Designing a minibinder against a MULE transposase domain-containing protein

The target was a MULE transposase domain-containing protein from Thelohanellus kitauei.

Target sequence: MRDGTSYFRLIMWAHPQLLLILSRQSITAFLDGTFKCVPHLFKQCLILMVFDDETDLYVPVIYCLVQNKNEWTFWHFFHFIIVATNMKFNPACIVADFERGLMNSIRDQFPNTNIRGCFFSF

Starting binder: DEDYDITVKTYKITVTFDGIGIKNIKVEGEDKEVDEEEIENVLWIAKKLKKKKKLANLKKLTFIVRVIDFKKKN

A model of the two together, with the target as the first chain:
């Protein structure tokens, strides 16, 4: 059941009040990932953050444990965030590492969003 | 076939802290049972959030959790 060849799992967390931030116009979203201390059978925890102009802080809104690092997984990550925001999540900019599968999923789902990479993480 | 059956569970989890660790877990939702692995994964993120200093004073954290399973069809 937990074999990555025939079964995949995504686990997403959000604080309900923070989800409202994702529905704002002209937001800049930051996608970061960590491999440290993730639960067994997962490869990465994705963290979606939004820059909050009022506090000048990056606010983590979505946490997601993923079992694969492919375009299909990133596509579903964004898909379920769009659904969770009632189709309102449409950031002006997404900042993320330059990873081919991730970039492809962003371009497919957010054709009008400016994509910026982290040069340090190539 | 190569298509996947997709299942989505949605529930709300409230984690109560006692300053050292997790004191209580409340699960709300009518759709699905929550298994031990799902609870362990939620606890992992709750502990990670508690270590953030801006959240250290919070006694409770509430999450909307979605577990999405993709099962390959035979």
């Amino acid at each position: 059941m937990r074999d990555g060849t025939s079964y995949f799992r995504l686990i997403m967390w959000a604080h309900p009040q923070l989800l409202l931030i994702l529905s704002r116009q002209s937001i800049t979203a930051f996608l970061d990932g960590t491999f440290k201390c993730v639960p067994h059978l997962f490869k990465q925890c994705l963290i979606l953050m939004v820059f909050d102009d009022e506090t000048d802080l990056y606010v983590p809104v979505i946490y997601c444990l993923v079992q694969n690092k492919n375009e299909w997984t990133f596509w579903h990550f964004f898909h379920f965030i769009i659904v969770a925001t009632n189709m309102k999540f449409n950031p002006a900019c997404i900042v993320a590492d330059f990873e081919r599968g991730l970039m492809n999923s962003i371009r497919d789902q957010f054709p009008n969003t400016n994509i910026r990479g982290c040069f340090f993480s190539f | 076939d190569e298509d996947y059956d997709i299942t989505v569970k949605t529930y709300k989890i409230t984690v109560t802290f006692d300053g050292i660790g997790i004191k209580n877990i409340k699960v709300e939702g009518e759709d699905k049972e929550v298994d031990e692995e799902e609870i362990e994964n939620v606890l992992w993120i709750a502990k990670k959030l508690k270590k953030k200093k801006k959240l250290a004073n919070l006694k409770k954290l509430t999450f909307i959790v979605r577990v999405i399973d993709f099962k390959k069809k035979n």

All structures and binding effects here were computed, and none was measured.

The first trial, D35N, E37D and F63M, was predicted to be neutral for binding. The starting binder could not be placed reliably on the target, so there were no old contacts to compare. Met63 lay against the target's Trp13, while Asn35 and Asp37 found no lasting partner. The start remained the running best.

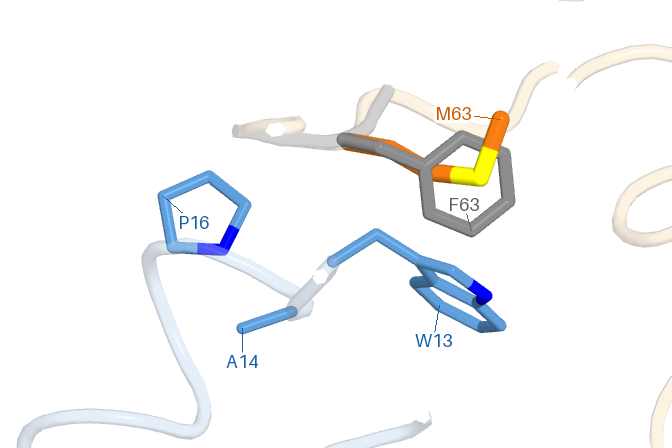
F63M near target Trp13, with the old side chain gray, the new one orange and target residues blue. The close-ups each come from a single predicted structure, whose polar contacts are dashed; the text counts only contacts that most of the models share.

For Y4I, I64V and F70Y, the computed result was a loss relative to the running best. These strand mutations left the binder's placement uncertain, so contacts could not explain the loss.

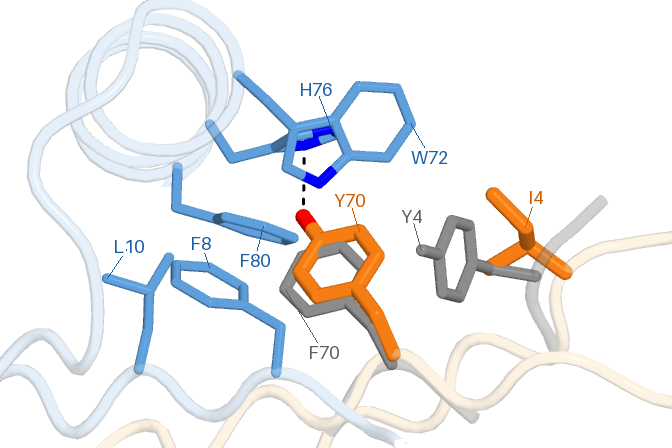
F70Y and Y4I with target Phe8, Trp72 and His76.

Following N41L, F63Y and R66W, the target was predicted to be bound far better, and this became the running best. Leu41, on the binder's helix, met the target's Ile11, Pro39 and Phe42. On the binder's third strand, Tyr63 lay against target Ala14 and His15, while Trp66 paired its backbone with target Met12 and nestled among Met12, Trp13, Ala14 and Ala84. Replacing polar side chains with hydrophobic ones plausibly suited these greasy patches, though no single mutation could take the credit.

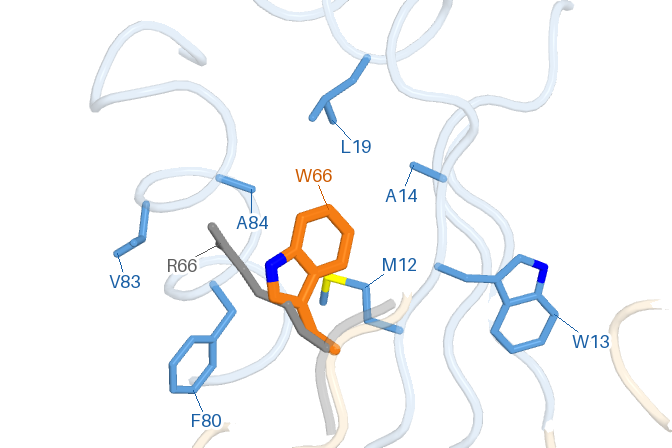
R66W among target Met12, Trp13, Ala14 and Ala84.

With Y4F, I68M, F70I and K71Y present, the binder's modelled grip held, and the running best stood. Positions 68 and 70 kept their backbone hydrogen bonds to the target's Leu10 and Phe8. Ile70 lost the packing against target Leu10 and Trp72, but Met68 added Met12, suggesting that hydrophobic contacts could be traded here.

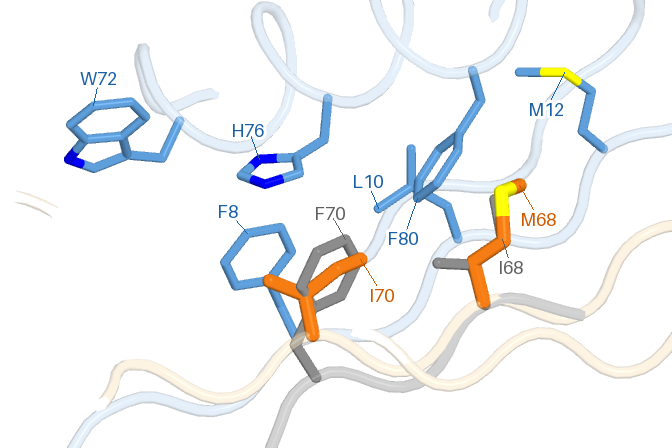
F70I and I68M with target Phe8, Leu10, Met12 and Phe80.

Next, Y4D, K52R, Y63L and I68R lowered predicted binding sharply. Arg68 kept its backbone bond but no longer packed against the target's Leu10, and Asp4 gave up the tyrosine's contacts with target Phe8 and Trp72. Bringing charge to this hydrophobic surface was a likely cost.

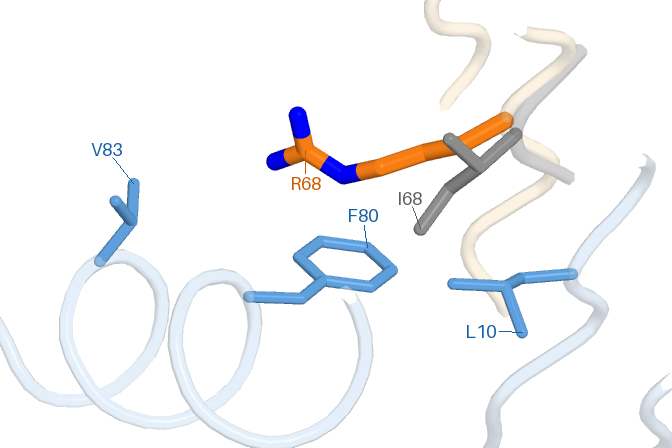
I68R beside target Leu10, Phe80 and Val83.

The modelled interaction of the L41F, K52R, F70H and K72V variant lost a great deal of strength. Phe70 had spanned the target's strand residues Phe8 and Leu10 and its helical Trp72, His76 and Phe80; the smaller, more polar histidine packed only against Trp72. Phe41 also left the leucine's patch for target Trp13 and Leu65. Either disruption could have mattered.

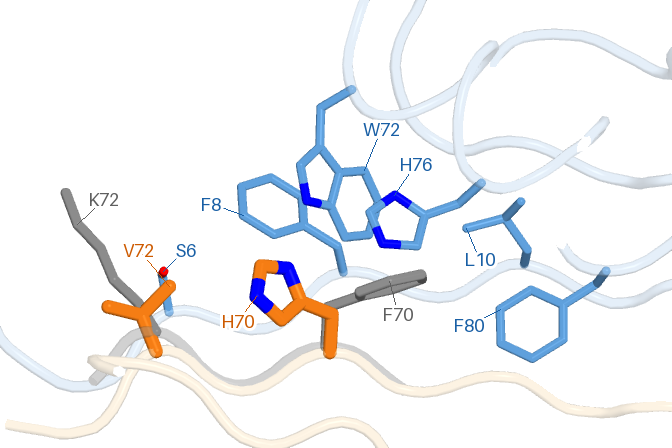
F70H and K72V with target Ser6, Phe8 and Trp72.

Applied to the same running best, V67E, D69Y and F70W were predicted to be detrimental. Glu67 took over Asp69's salt bridge to the target's Arg9, and Trp70 kept the phenylalanine's partners while adding a hydrogen bond to target His76. The contacts offered no clear reason for the decline.

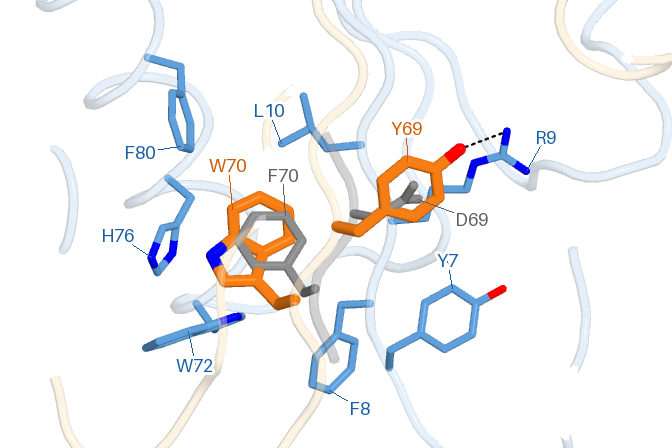
F70W and D69Y with target Tyr7, Arg9 and His76.

For E37M, L41N, D69G and K71Y, the computed result was parity, and nothing was carried forward. Asn41 retained only the target's Ile11, and the salt bridges from binder positions 38 and 69 to Arg9 vanished. New contacts from Met37 and Asp35 to target Arg2 may have compensated. Undoing N41L was tolerated, hinting that the earlier gain owed more to the strand mutations.

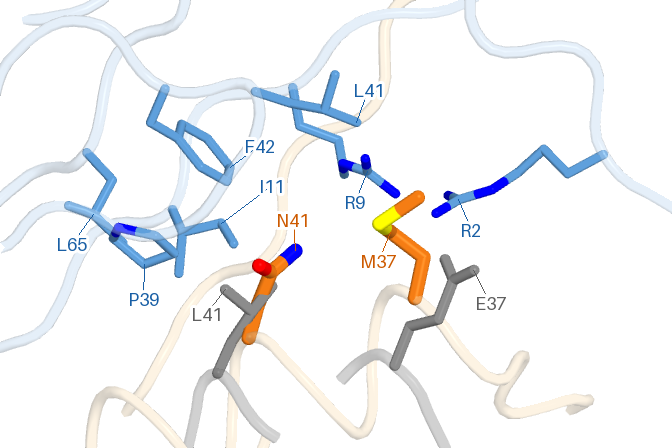
L41N and E37M with target Arg2, Ile11, Pro39 and Phe42.

Following Y4R, I6L and I45V, the target was expected to be bound about as well as by the running best, which stayed. Arg4 lost the target's Phe8 and Trp72, while Val45 met target Trp13 as isoleucine had. The ring at position 4 thus seemed dispensable, shifting suspicion for the fifth trial toward I68R.

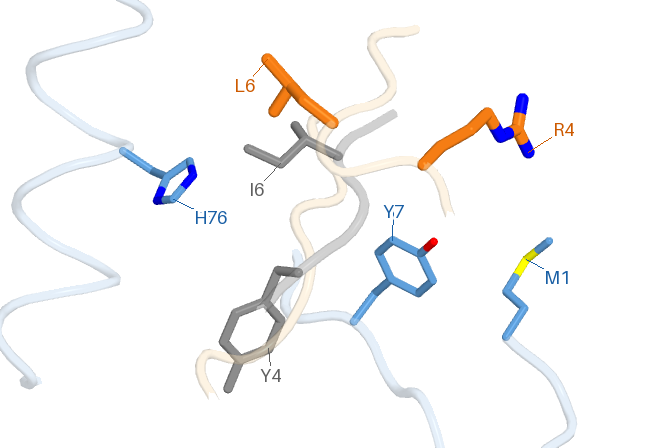
Y4R and I6L with target Met1, Tyr7 and His76, the old binder overlaid on the new pose.

With D1E, E37Q and F70R present, the binder's predicted hold loosened. Arg70 preserved the backbone bond but lost the target's Leu10, His76 and Phe80. Since the other mutated positions had made little or no contact, poorer filling of this largely aromatic pocket was the likeliest cause.

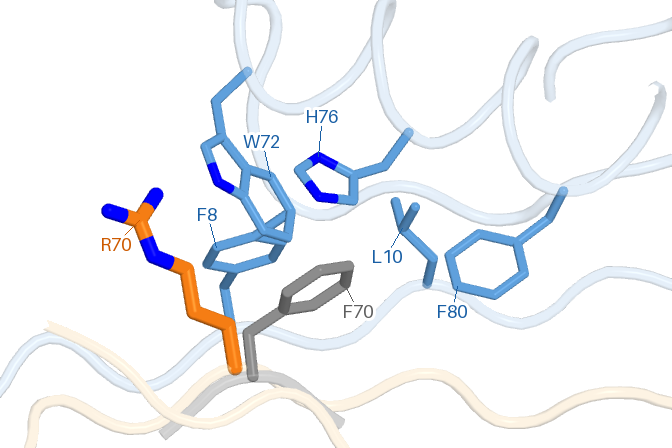
F70R with target Phe8, Leu10, Trp72, His76 and Phe80.

In the next trial, E30D, I45V and D69T raised predicted binding and were carried forward. Thr69 replaced the salt bridge to the target's Arg9 with a hydrogen bond and rested against Tyr7 and Arg9. The binder's Asp35 and Glu37 now formed salt bridges to that arginine, and Glu37 also hydrogen-bonded to target Tyr7. This rearranged network may explain the gain, as Asp30 stayed off the interface and Val45 simply kept target Trp13.

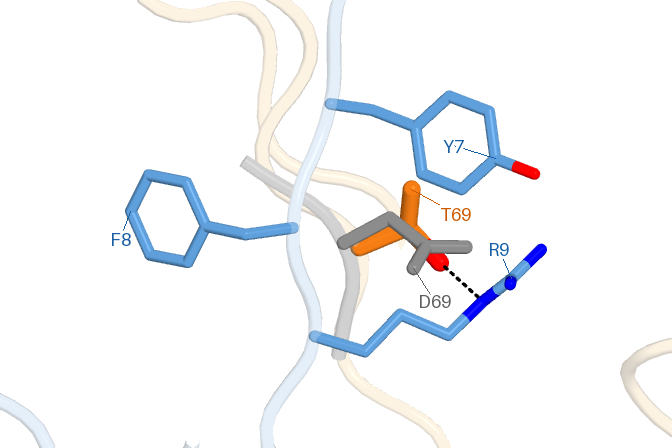
D69T beside target Tyr7, Phe8 and Arg9.

The E38D, Y63F and K72R variant kept the computed strength of the new running best without displacing it. Asp38 still paired with the target's Arg9, and Phe63 still lay against target Trp13 and His15, so the tyrosine's hydroxyl appeared unnecessary.

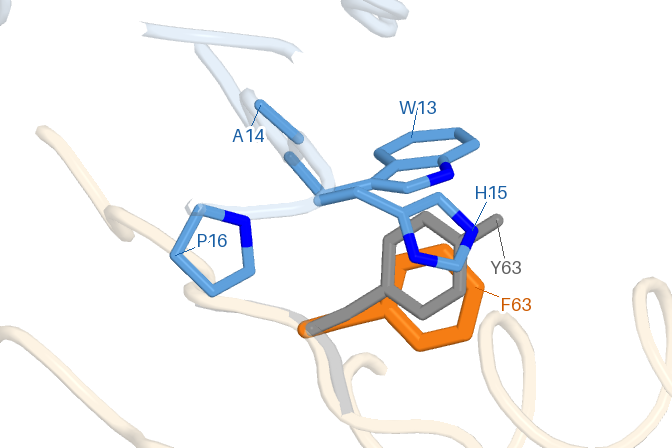
Y63F with target Trp13, Ala14 and His15.

Together, E37Q, L41Y, L49D and L61F were predicted to be neutral and were set aside. Gln37 lost the glutamate's links to the target's Tyr7 and Arg9, while Tyr41 traded target Ile11 and Phe42 for Leu65. A new hydrogen bond from Asp49 to the target's own Tyr63 perhaps helped offset this.

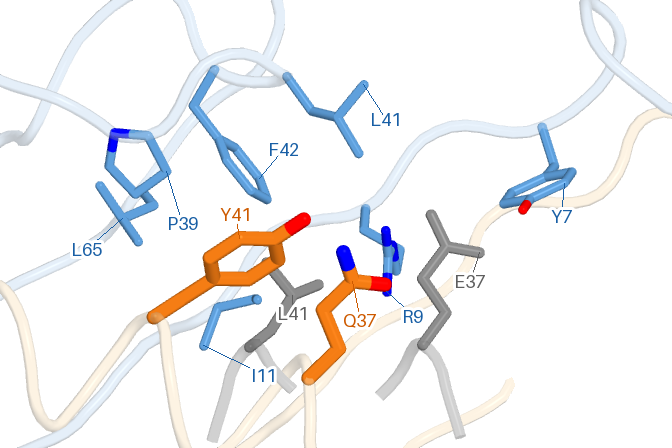
L41Y and E37Q with target Tyr7, Arg9, Pro39 and Leu65.

For Y4A, I6A, V67F and K71R, the prediction was a loss relative to the running best. Phe67 and Arg71 kept their target partners, Ile11 and Tyr7, but neither alanine reached the aromatic patch. The binder's Asp35 and Glu38 also lost their salt bridges to target Arg9, so the cost may have been cumulative.

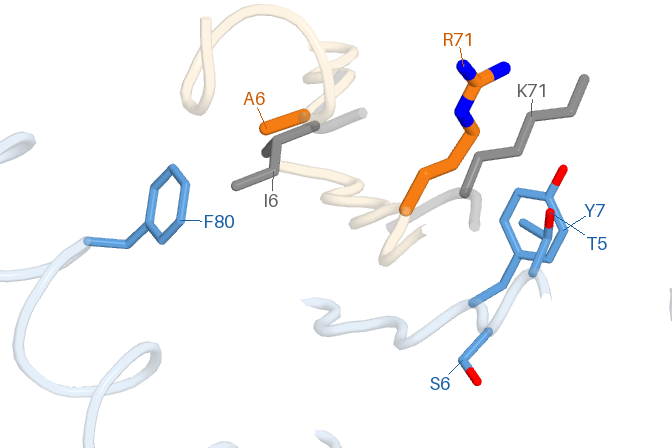
K71R and I6A with target Tyr7 and Phe80.

Following T62L, I64Q and T69Y, the target was predicted to be bound about equally well, leaving the running best in place. Gln64 kept the backbone bond to the target's Ala14, and Leu62 took over the packing against Pro16. Tyr69 lost the hydrogen bond to target Arg9, possibly balanced by added packing from the binder's helix.

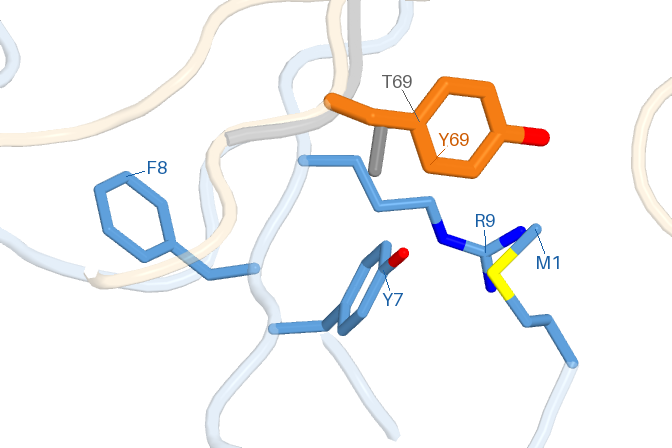
T69Y beside target Tyr7 and Arg9.

With Y4H, Y63V and F70Y present, the modelled grip held steady, and the running best was unchanged. His4 and Val63 each retained part of their old contacts. Tyr70 lost the target's Phe80 but kept Leu10 and hydrogen-bonded to His76, so this ring seemed acceptable here, although it had been part of the second trial's loss.

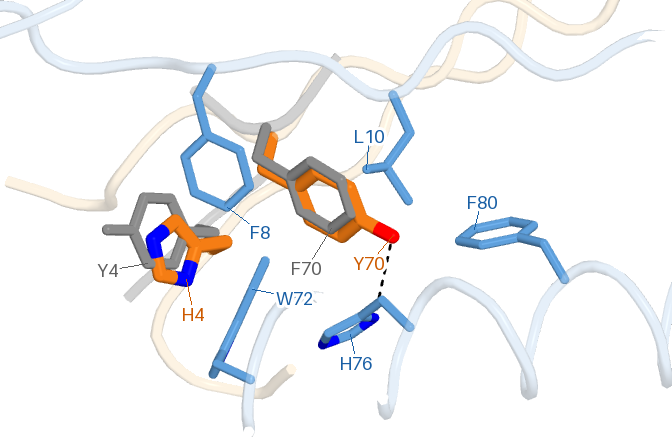
F70Y and Y4H with target Leu10, Trp72, His76 and Phe80.

Then Y4F, T14I, F17N and W44F raised predicted binding greatly and were kept. On the binder's helix, Phe44 exchanged the target's Trp13 for Cys37 while retaining Val38, Pro39 and Leu65. Phe4 kept the tyrosine's partners, and Ile14 and Asn17 lay off the interface. The smaller ring at 44 may have fitted the target's loop better, but such modest contact changes did not account for so large a gain.

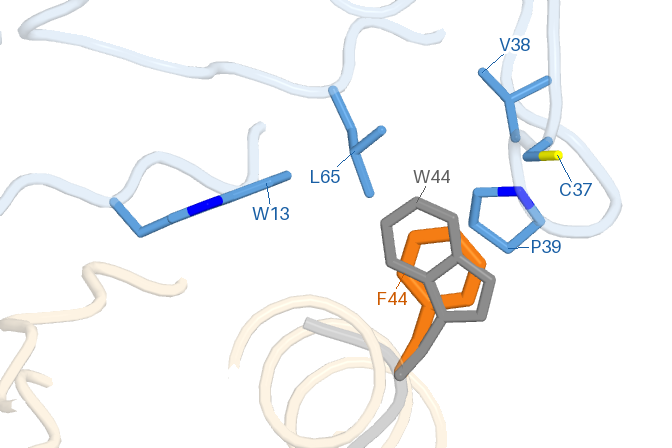
W44F with target Trp13, Cys37, Val38, Pro39 and Leu65.

That design was the overall best, with a confidently modelled interface and far better predicted binding than the start. It carried Y4F, T14I, F17N, E30D, N41L, W44F, I45V, F63Y, R66W and D69T.

Final binder: DEDFDITVKTYKIIVTNDGIGIKNIKVEGDDKEVDEEEIELVLFVAKKLKKKKKLANLKKLTYIVWVITFKKKN

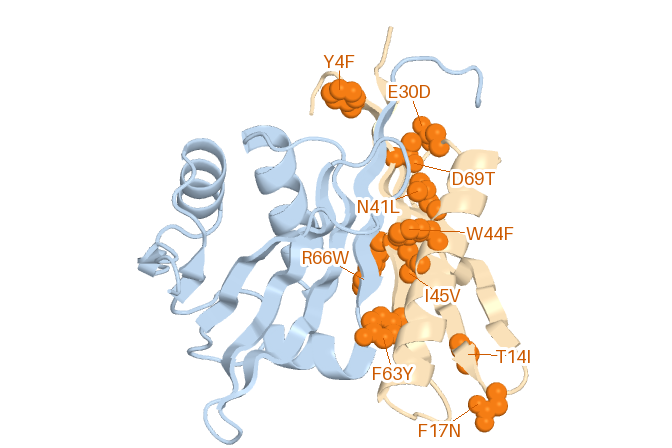
The final complex, with the target pale blue, the binder pale orange and side chains changed from the start as orange spheres.

The predictions favored a binder strand whose positions 64, 66, 68, 70 and 72 paired backbones with the target's Ala14, Met12, Leu10, Phe8 and Ser6. Along it they favored hydrophobic side chains: tryptophan at 66, isoleucine or methionine at 68, and phenylalanine at 70, where tyrosine and isoleucine were also tolerated. In the best design, the binder's Leu41, Phe44 and Val45 covered the patch around target Ile11, Trp13 and Pro39, while its acidic Asp35, Glu37 and Glu38 joined the small, polar Thr69 around target Arg9. Binder positions 4 and 63 were more forgiving. The clearest things to avoid, though always tested alongside other mutations, were arginine at 68 and arginine or histidine at 70, where the target presented a largely hydrophobic face.